Student: The target is a DUF3253 domain-containing protein from Alphaproteobacteria: MNDDTVDNTILSLVEASGAGKSISPAEAAQALDAENWRSRLSAVKQGAVRLAQAGRVEILRKGKPVGPADFKGVYRITLKT

The starting antibody Fv, numbered sequentially along each chain, is: VH: EVQLVESGGGLVKPGGSLKLSCTASGFTEDPAGMSWVRQTPEKRLEWVAFIYFRSGDKYYPDTVKGRFTISRDNAENTLYLQMSSLKSEDTAIYYCARDYYNRFEYWGLGTTLTVSS VL: DIQMTQSPSSLSASLGGRVTITCKASQDVSKFVAWYQHKPGKGPRLLIHYASKLAPGIPSRFSGSGSGRDYSFSISNLEPEDVATYYCLQSRDLFSFGAGTKLELK

Backbone model:
Amino acid sequence: MNDDTVDNTILSLVEASGAGKSISPAEAAQALDAENWRSRLSAVKQGAVRLAQAGRVEILRKGKPVGPADFKGVYRITLKT
Amino acid sequence: EVQLVESGGGLVKPGGSLKLSCTASGFTEDPAGMSWVRQTPEKRLEWVAFIYFRSGDKYYPDTVKGRFTISRDNAENTLYLQMSSLKSEDTAIYYCARDYYNRFEYWGLGTTLTVSS
Amino acid sequence: DIQMTQSPSSLSASLGGRVTITCKASQDVSKFVAWYQHKPGKGPRLLIHYASKLAPGIPSRFSGSGSGRDYSFSISNLEPEDVATYYCLQSRDLFSFGAGTKLELK
């Protein structure tokens, strides 16, 4: 899976969700591969990290921003304003 | 003000070649990529080439693959479409478009290519 | 390749009326559908993106909906400036346009 495709898909979904809203990794993975979306979850996480490091998105846990490095568990992605 | 300006269209015989240009100005953010899209005389819109801004990876539909080459010069904010082995079905108005968030938000006014004997 | 089947190919409607145009994708496009207005001598104009989101500066009389493979676009309170050709675009897997719908006023 091309990194540009992953990153652009995440950005498209977070932009479409609107200000103050977020998407789940599953939503992004399903947009990339509806039938085999679980296989895309690692690529989505790596894309979210790249985009957060570039200042384009924020990674949220329990509604609070976390750093793009060294997080575990459930997360969501939102557009950084 | 943001602007995309296409140029380089003209009349070409079948089998000939032509290079189109598109100059971007006024944009403050880099796009995800850029495309060439054409409108045929039958009023169909057809995507014909896409290039990612960062990677430079290029994509084409089968109808033009091997005959058209998209390229860019980021220092001059210019997108190119090199067309060869032109056919009458390539006659169209050619637009450049900037891709943001999986959509073409900004378009030029187009430049016309006529391929005729 | 994802094909977009757009209907109808042409429409004739009255000022102040409402029209609806549909696009059906050959496979799921996950709401990555945009709608464009195109007038001669101008570049296409983005109206709707992500199936239902208004582009900046577009009046709310334009609307879109849909999911999966089935998408709709509507114009209410038709005005003379709405005379144009309208296209759907899928951007789920590269790009494909519908064949277009020519809108005329009665």

Tutor: However plausible they seem, all the structures and binding effects here are predictions, not measurements.

Student: The first trial is VL K53I, in CDR-L2. The lysine hydrogen-bonds to the backbone of target A16. Would the variant bind better or worse?

Tutor: Worse, by prediction, and with no reliable pose. Isoleucine cannot donate that hydrogen bond, which may contribute. The starting design remains the current lead.

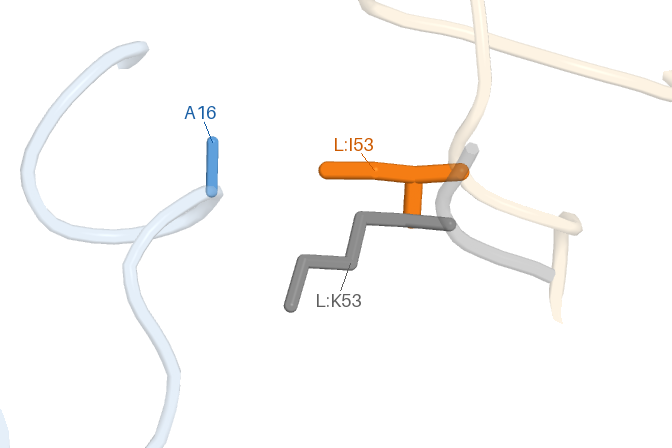
VL K53I beside target A16, with the old side chain gray, the new one orange and target residues blue. These views use one predicted model apiece and draw its polar contacts as dashes; some don't hold up in repeat predictions, and the text doesn't count them.

Student: VH N102, in CDR-H3, hydrogen-bonds to target N8 and S12 and rests against S12. Does N102L bind more tightly?

Tutor: Yes, more tightly in the model, so it becomes the current lead. Leucine packs against both residues, and VL F32 gains contact with target T9. Although polar, this helix face seems to reward a snug nonpolar cover.

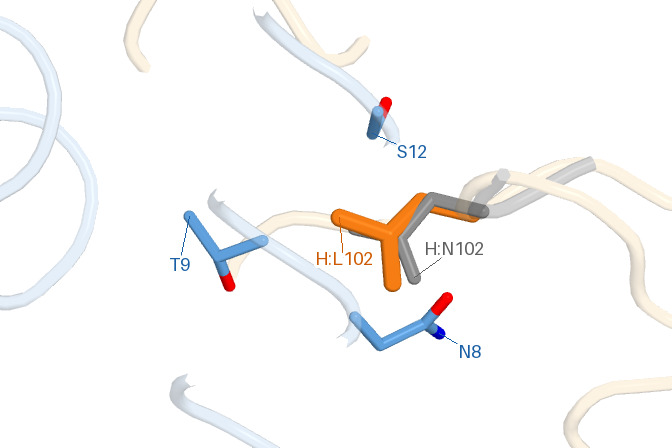
VH N102L with target N8, T9 and S12.

Student: VH Y52, in CDR-H2, lies against target D4. After Y52N, does the binder attach better?

Tutor: No, it is predicted to attach far less well, with no dependable placement. Asparagine probably cannot replace the ring's broad packing surface.

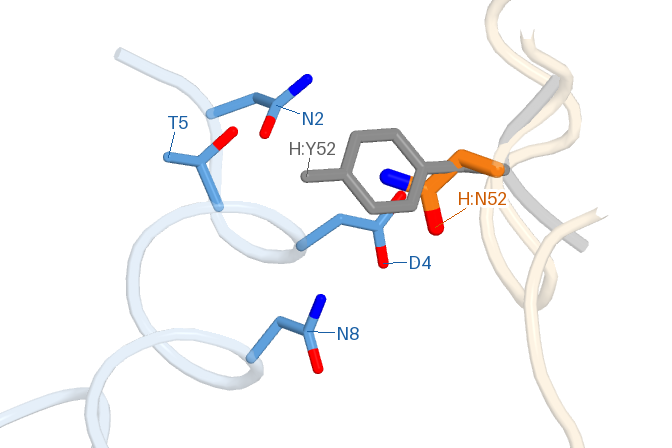
VH Y52N, laid onto the earlier pose, with target N2, D4, T5 and N8.

Student: VL H49, a framework residue, only grazes target E15. Before I order H49T, does it hurt binding?

Tutor: Yes, predicted binding suffers. Threonine makes no lasting target contact. VH Y101 shifts its packing from target S12 and E15 to N8, and VH L102 loses N8, though VL K53 now leans on target A16. The histidine may help position CDR-H3.

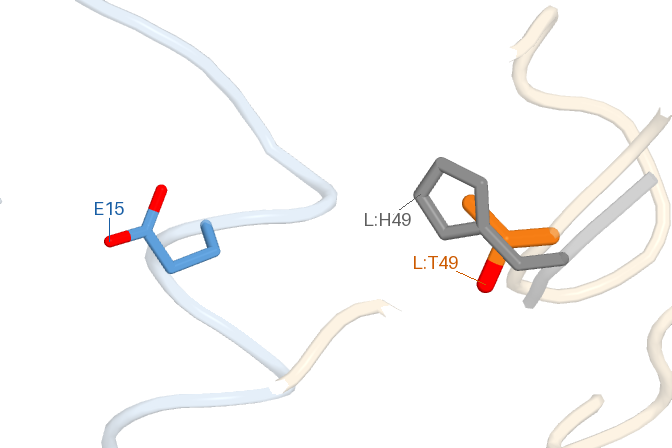
VL H49T near target E15.

Student: VH L102 covers target N8 and S12. Would L102S be better or worse than the current lead?

Tutor: Far worse, the prediction says, and its position is uncertain. Serine is smaller than both leucine and the original asparagine, so it probably leaves a gap.

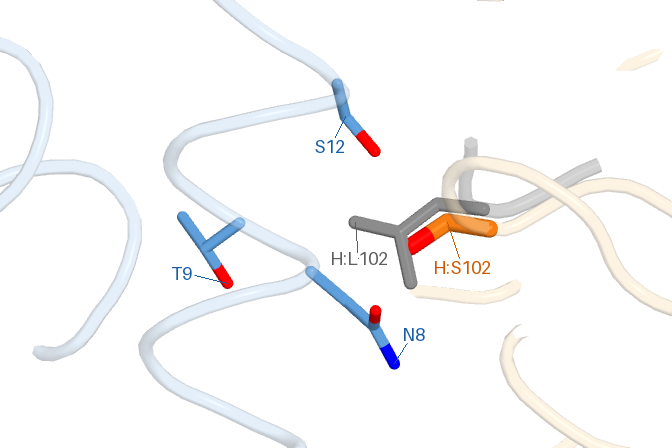
VH L102S with target N8, T9 and S12.

Student: Next is VH Y52M+S55L+L102G. Y52 packs against target D4, S55 in CDR-H2 hydrogen-bonds to it, and L102 covers target N8 and S12. Is binding tighter?

Tutor: No, it is computed to be much weaker, without a trustworthy pose. A ring, a hydroxyl and a nonpolar side chain vanish together, so no single swap can be blamed.

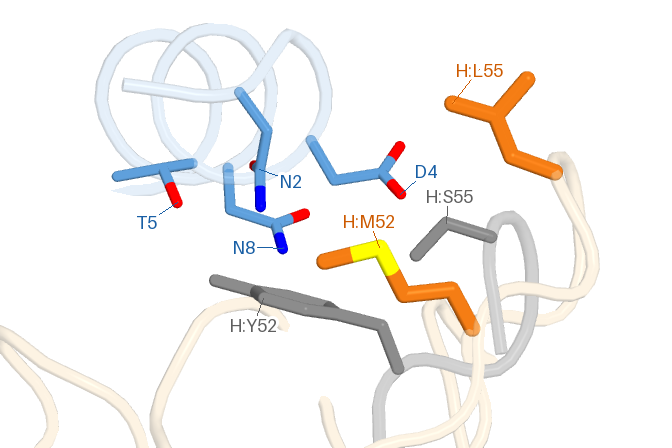
VH Y52M+S55L with target N2, D4, T5 and N8.

Student: VH Y101, in CDR-H3, spans target L11, S12 and E15, with a backbone hydrogen bond to S12. Does Y101N attach better?

Tutor: No, far less well in the model, which cannot place it reliably. Asparagine is probably too small and polar to cover that stretch of helix.

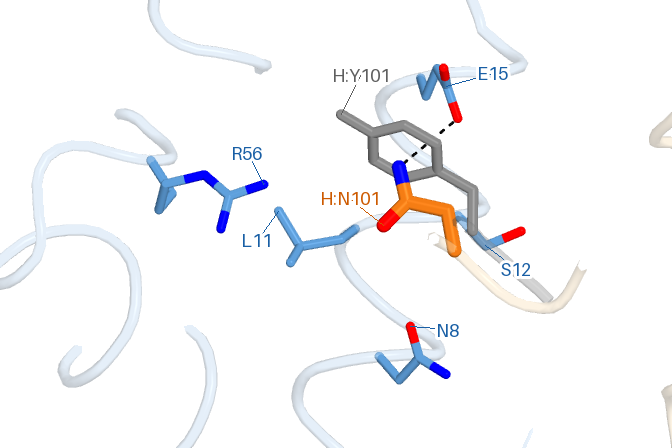
VH Y101N with target N8, L11, S12, E15 and R56.

Student: VH D57, in CDR-H2, sits near the like-charged target D4. Does D57N hurt binding?

Tutor: No, it is predicted to help, and it joins the current lead. Asparagine touches D4 and hydrogen-bonds to it. VH Y59 also bonds to D4 and VH Y52 reaches target N8, although VH R54 loses its salt bridge to D4. The amide likely replaces repulsion with attraction at almost the same size.

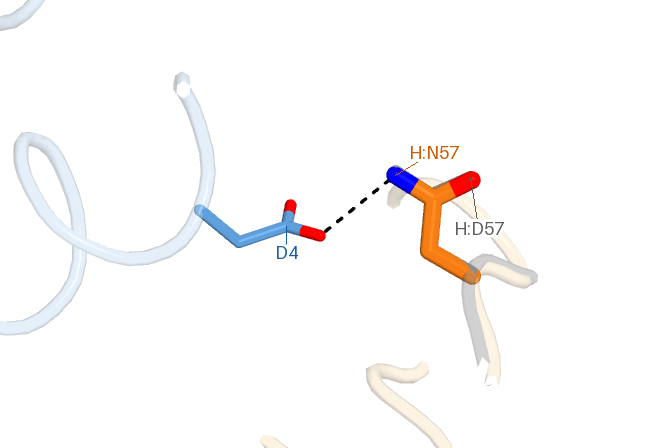
VH D57N beside target D4, with the old binder laid onto the new pose.

Student: Consider VH Y52F+N57K+L102P. Y52 contacts target D4 and N8, N57 bonds to D4, and L102 covers N8 and S12. Better or worse?

Tutor: Far worse by prediction, with no convincing pose. Proline could distort CDR-H3, and lysine may fit poorly despite its complementary charge, but this trial cannot separate the effects.

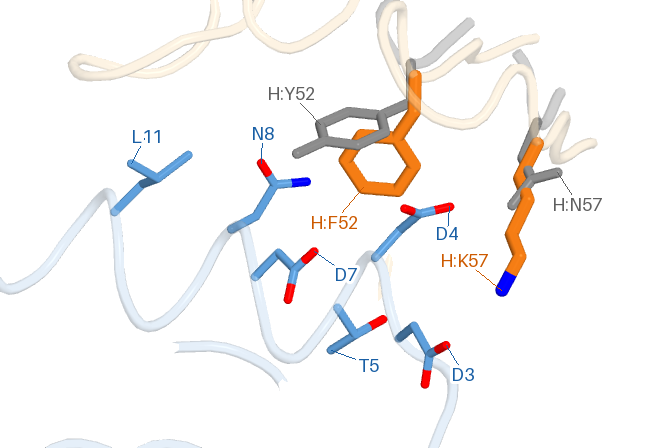
VH Y52F+N57K with target D3, D4, T5, D7, N8 and L11.

Student: Now VH L102I with VL F32S+R92Y. L102 covers target N8 and S12. F32, in CDR-L1, touches target T9, S12, L13 and A31. R92, in CDR-L3, bonds to the backbone of target A31 and L32. Is binding tighter?

Tutor: No, modelled binding is much weaker and the placement unreliable. Losing the phenyl ring or arginine's hydrogen bonds could matter, as could isoleucine's different branching.

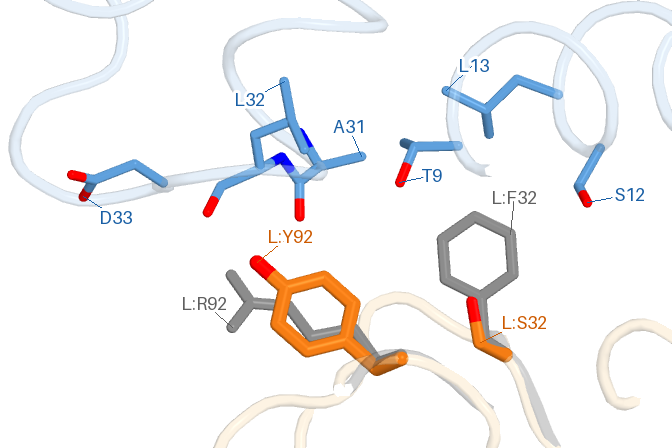
VL F32S+R92Y, laid onto the earlier pose, with target T9, S12, L13, A31, L32 and D33.

Student: VL K53 now just brushes target A16. Does K53R attach better?

Tutor: No, it is predicted to attach less well, even though arginine hydrogen-bonds to the A16 backbone. The contacts don't explain this, and that bond alone cannot account for lysine's edge over both replacements.

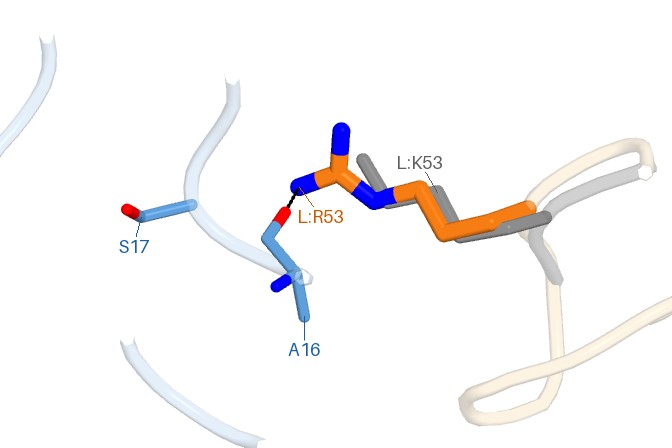
VL K53R with target A16 and S17.

Student: VH Y52 rests on target D4 and N8. Before I order Y52F alone, does it hurt?

Tutor: Yes, computed binding suffers. Phenylalanine keeps both contacts, but VH R54 loses its salt bridge to target D7, and VL S30 stops packing against target A31. With asparagine's larger setback in mind, I infer that the ring does most of the work while the hydroxyl helps settle the pose.

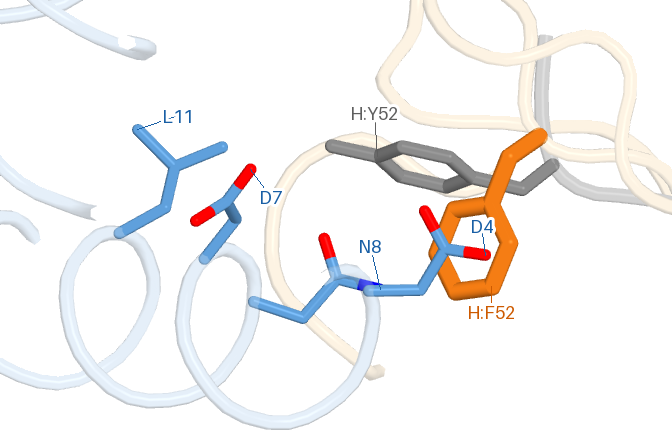
VH Y52F with target D4, D7, N8 and L11.

Student: Take VH S55I+Y59F+Y101H. S55 bonds to target D4, and Y59, in CDR-H2, to N2 and D4. Y101 packs against target L11 and E15 and bonds to S12 through its backbone. Better or worse?

Tutor: Far worse in the prediction, with no credible pose. Two hydrogen-bonding hydroxyls disappear and a ring shrinks, and any of these might contribute.

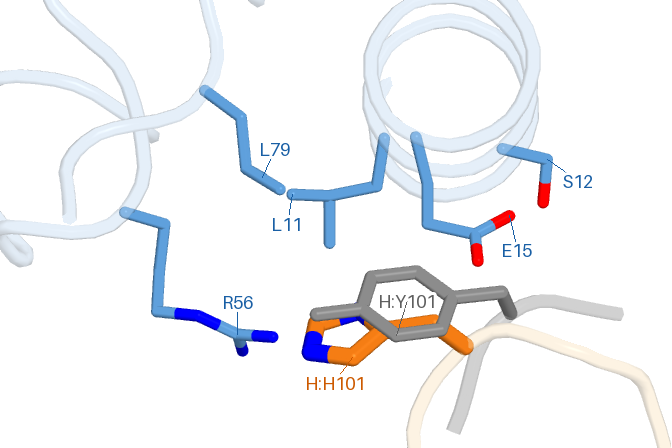
VH Y101H, laid onto the earlier pose, with target L11, S12, E15, R56 and L79.

Student: In VH Y52W+N57K+Y59R, all three old residues contact target D4, with Y52 also reaching N8 and Y59 reaching N2. Is binding tighter?

Tutor: No, it is expected to be far weaker, and the pose is uncertain. Positive charge might seem suited to D4, but these larger side chains together may disrupt the close fit around it.

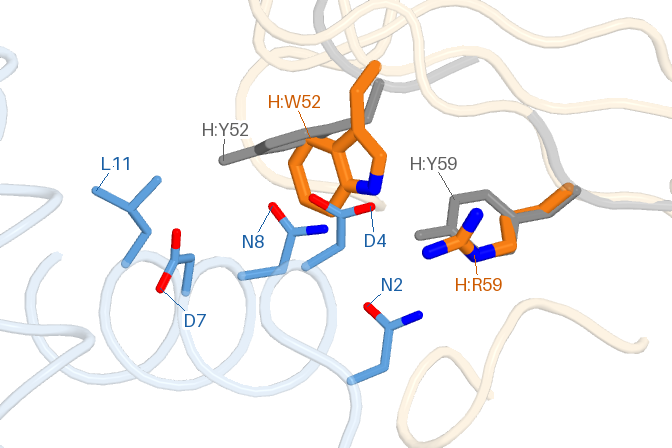
VH Y52W+Y59R, laid onto the earlier pose, with target N2, D4, D7, N8 and L11.

Student: Next is VH F53V+D99T with VL S52D, in CDR-H2, CDR-H3 and CDR-L2 respectively. None of the old residues touches the target consistently. Does the binder attach better?

Tutor: Yes, by prediction, and all three swaps enter the current lead. The new residues make no lasting target contact either, so contacts offer no explanation. Loop shape might be involved, but no one swap can take credit.

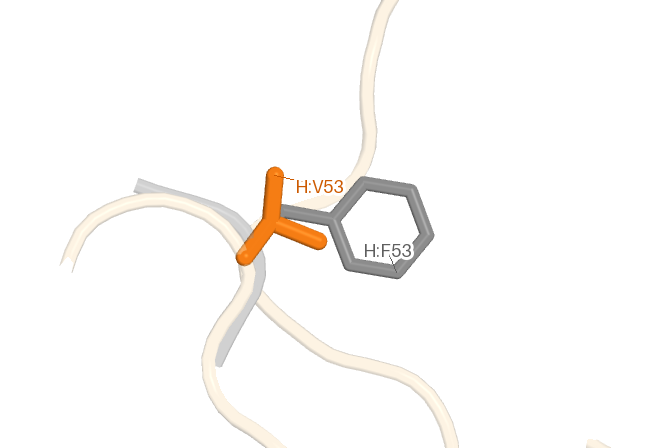
VH F53V, with no target residue close enough to be drawn.

Student: VL S30, in CDR-L1, hydrogen-bonds to the backbone of target A31. Does S30L hurt binding?

Tutor: Yes, predicted binding suffers greatly, and no reliable pose emerges. Leucine lacks the hydroxyl and may crowd that backbone.

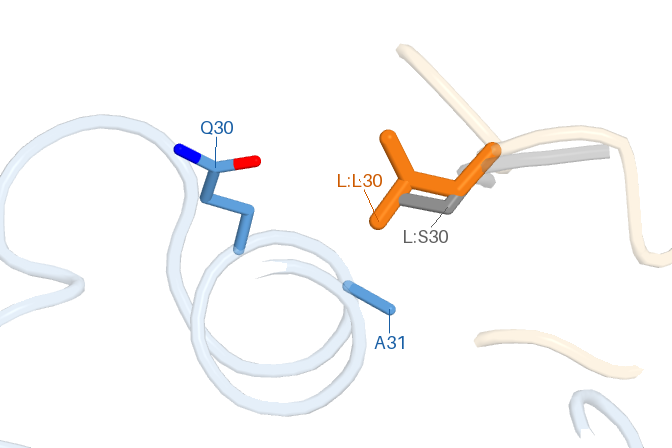
VL S30L with target Q30 and A31.

Student: What about VH S55E+R103Y with VL R92L? S55 bonds to target D4, R103 in CDR-H3 forms a salt bridge with target E15, and R92 bonds to the backbone of target A31 and L32. Better or worse?

Tutor: Far worse as modelled, with no dependable placement. Glutamate may repel D4 while both arginines' polar contacts are removed, but their shares are unknown.

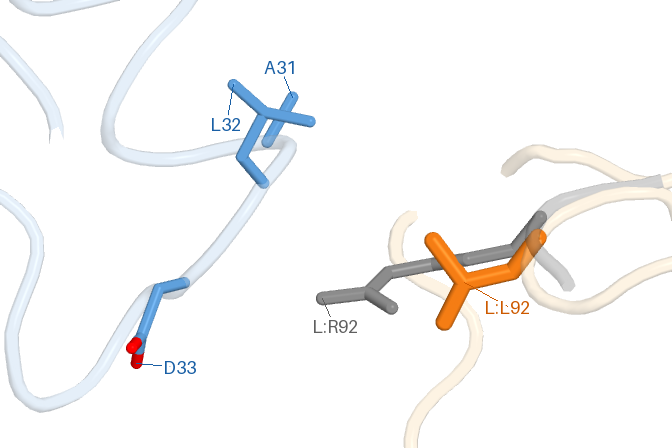
VL R92L, laid onto the earlier pose, with target A31, L32 and D33.

Student: VH Y101 lies across target L11, S12 and E15, with its backbone bond to S12. Does Y101H alone bind more tightly?

Tutor: No, far less tightly by prediction, and the pose is unreliable. Histidine, like asparagine, probably offers too little nonpolar surface here.

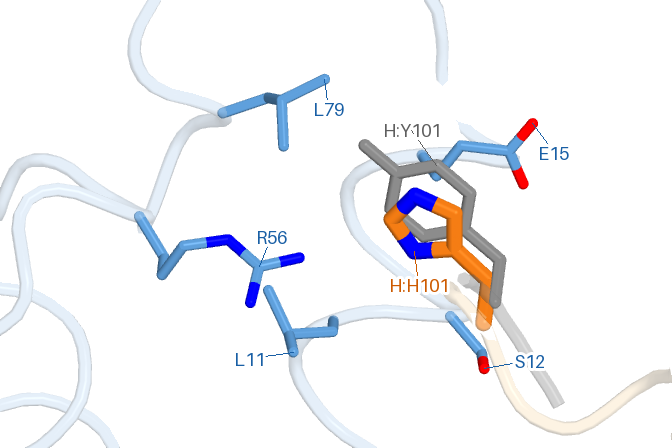
VH Y101H with target L11, S12, E15, R56 and L79.

Student: Which design comes out best overall?

Tutor: The one carrying VH F53V+D57N+D99T+N102L and VL S52D. It is predicted to bind far better than the start, with a confidently modelled interface. Its sequence is: VH: EVQLVESGGGLVKPGGSLKLSCTASGFTEDPAGMSWVRQTPEKRLEWVAFIYVRSGNKYYPDTVKGRFTISRDNAENTLYLQMSSLKSEDTAIYYCARTYYLRFEYWGLGTTLTVSS VL: DIQMTQSPSSLSASLGGRVTITCKASQDVSKFVAWYQHKPGKGPRLLIHYADKLAPGIPSRFSGSGSGRDYSFSISNLEPEDVATYYCLQSRDLFSFGAGTKLELK

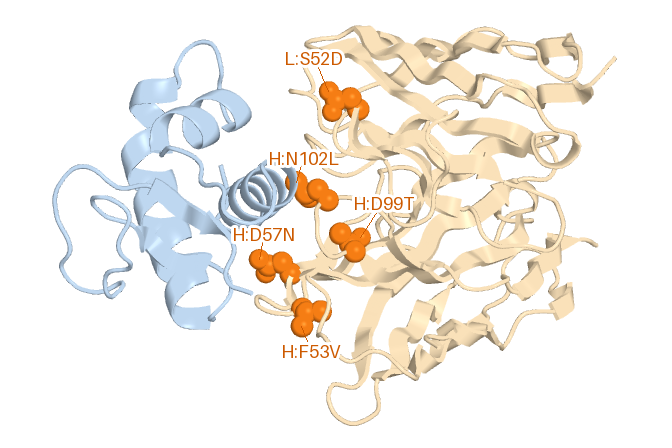
The final complex, target pale blue and binder pale orange, with side chains changed from the start as orange spheres.

Student: What does this target want from a binder?

Tutor: The predictions favor covering the target helix from D4 to A16 with sizeable side chains: tyrosine at VH 52 and 101, and leucine at VH 102. VL F32 and Y50 add aromatic packing around target L13.

Around target D4, they favor neutral hydrogen-bond donors, as in VH S55, N57 and Y59. VH R54 and R103 pair with target D7 and E15, while VL S30 and R92 hold the backbone around target A31. Of these polar positions, only VH 57 and VL 30 are tested singly.

They argue against negative charge beside target D4, smaller residues at VH 52, 101 or 102, and leucine at VL 30. They also favor keeping VL H49 and K53, light though their contacts are.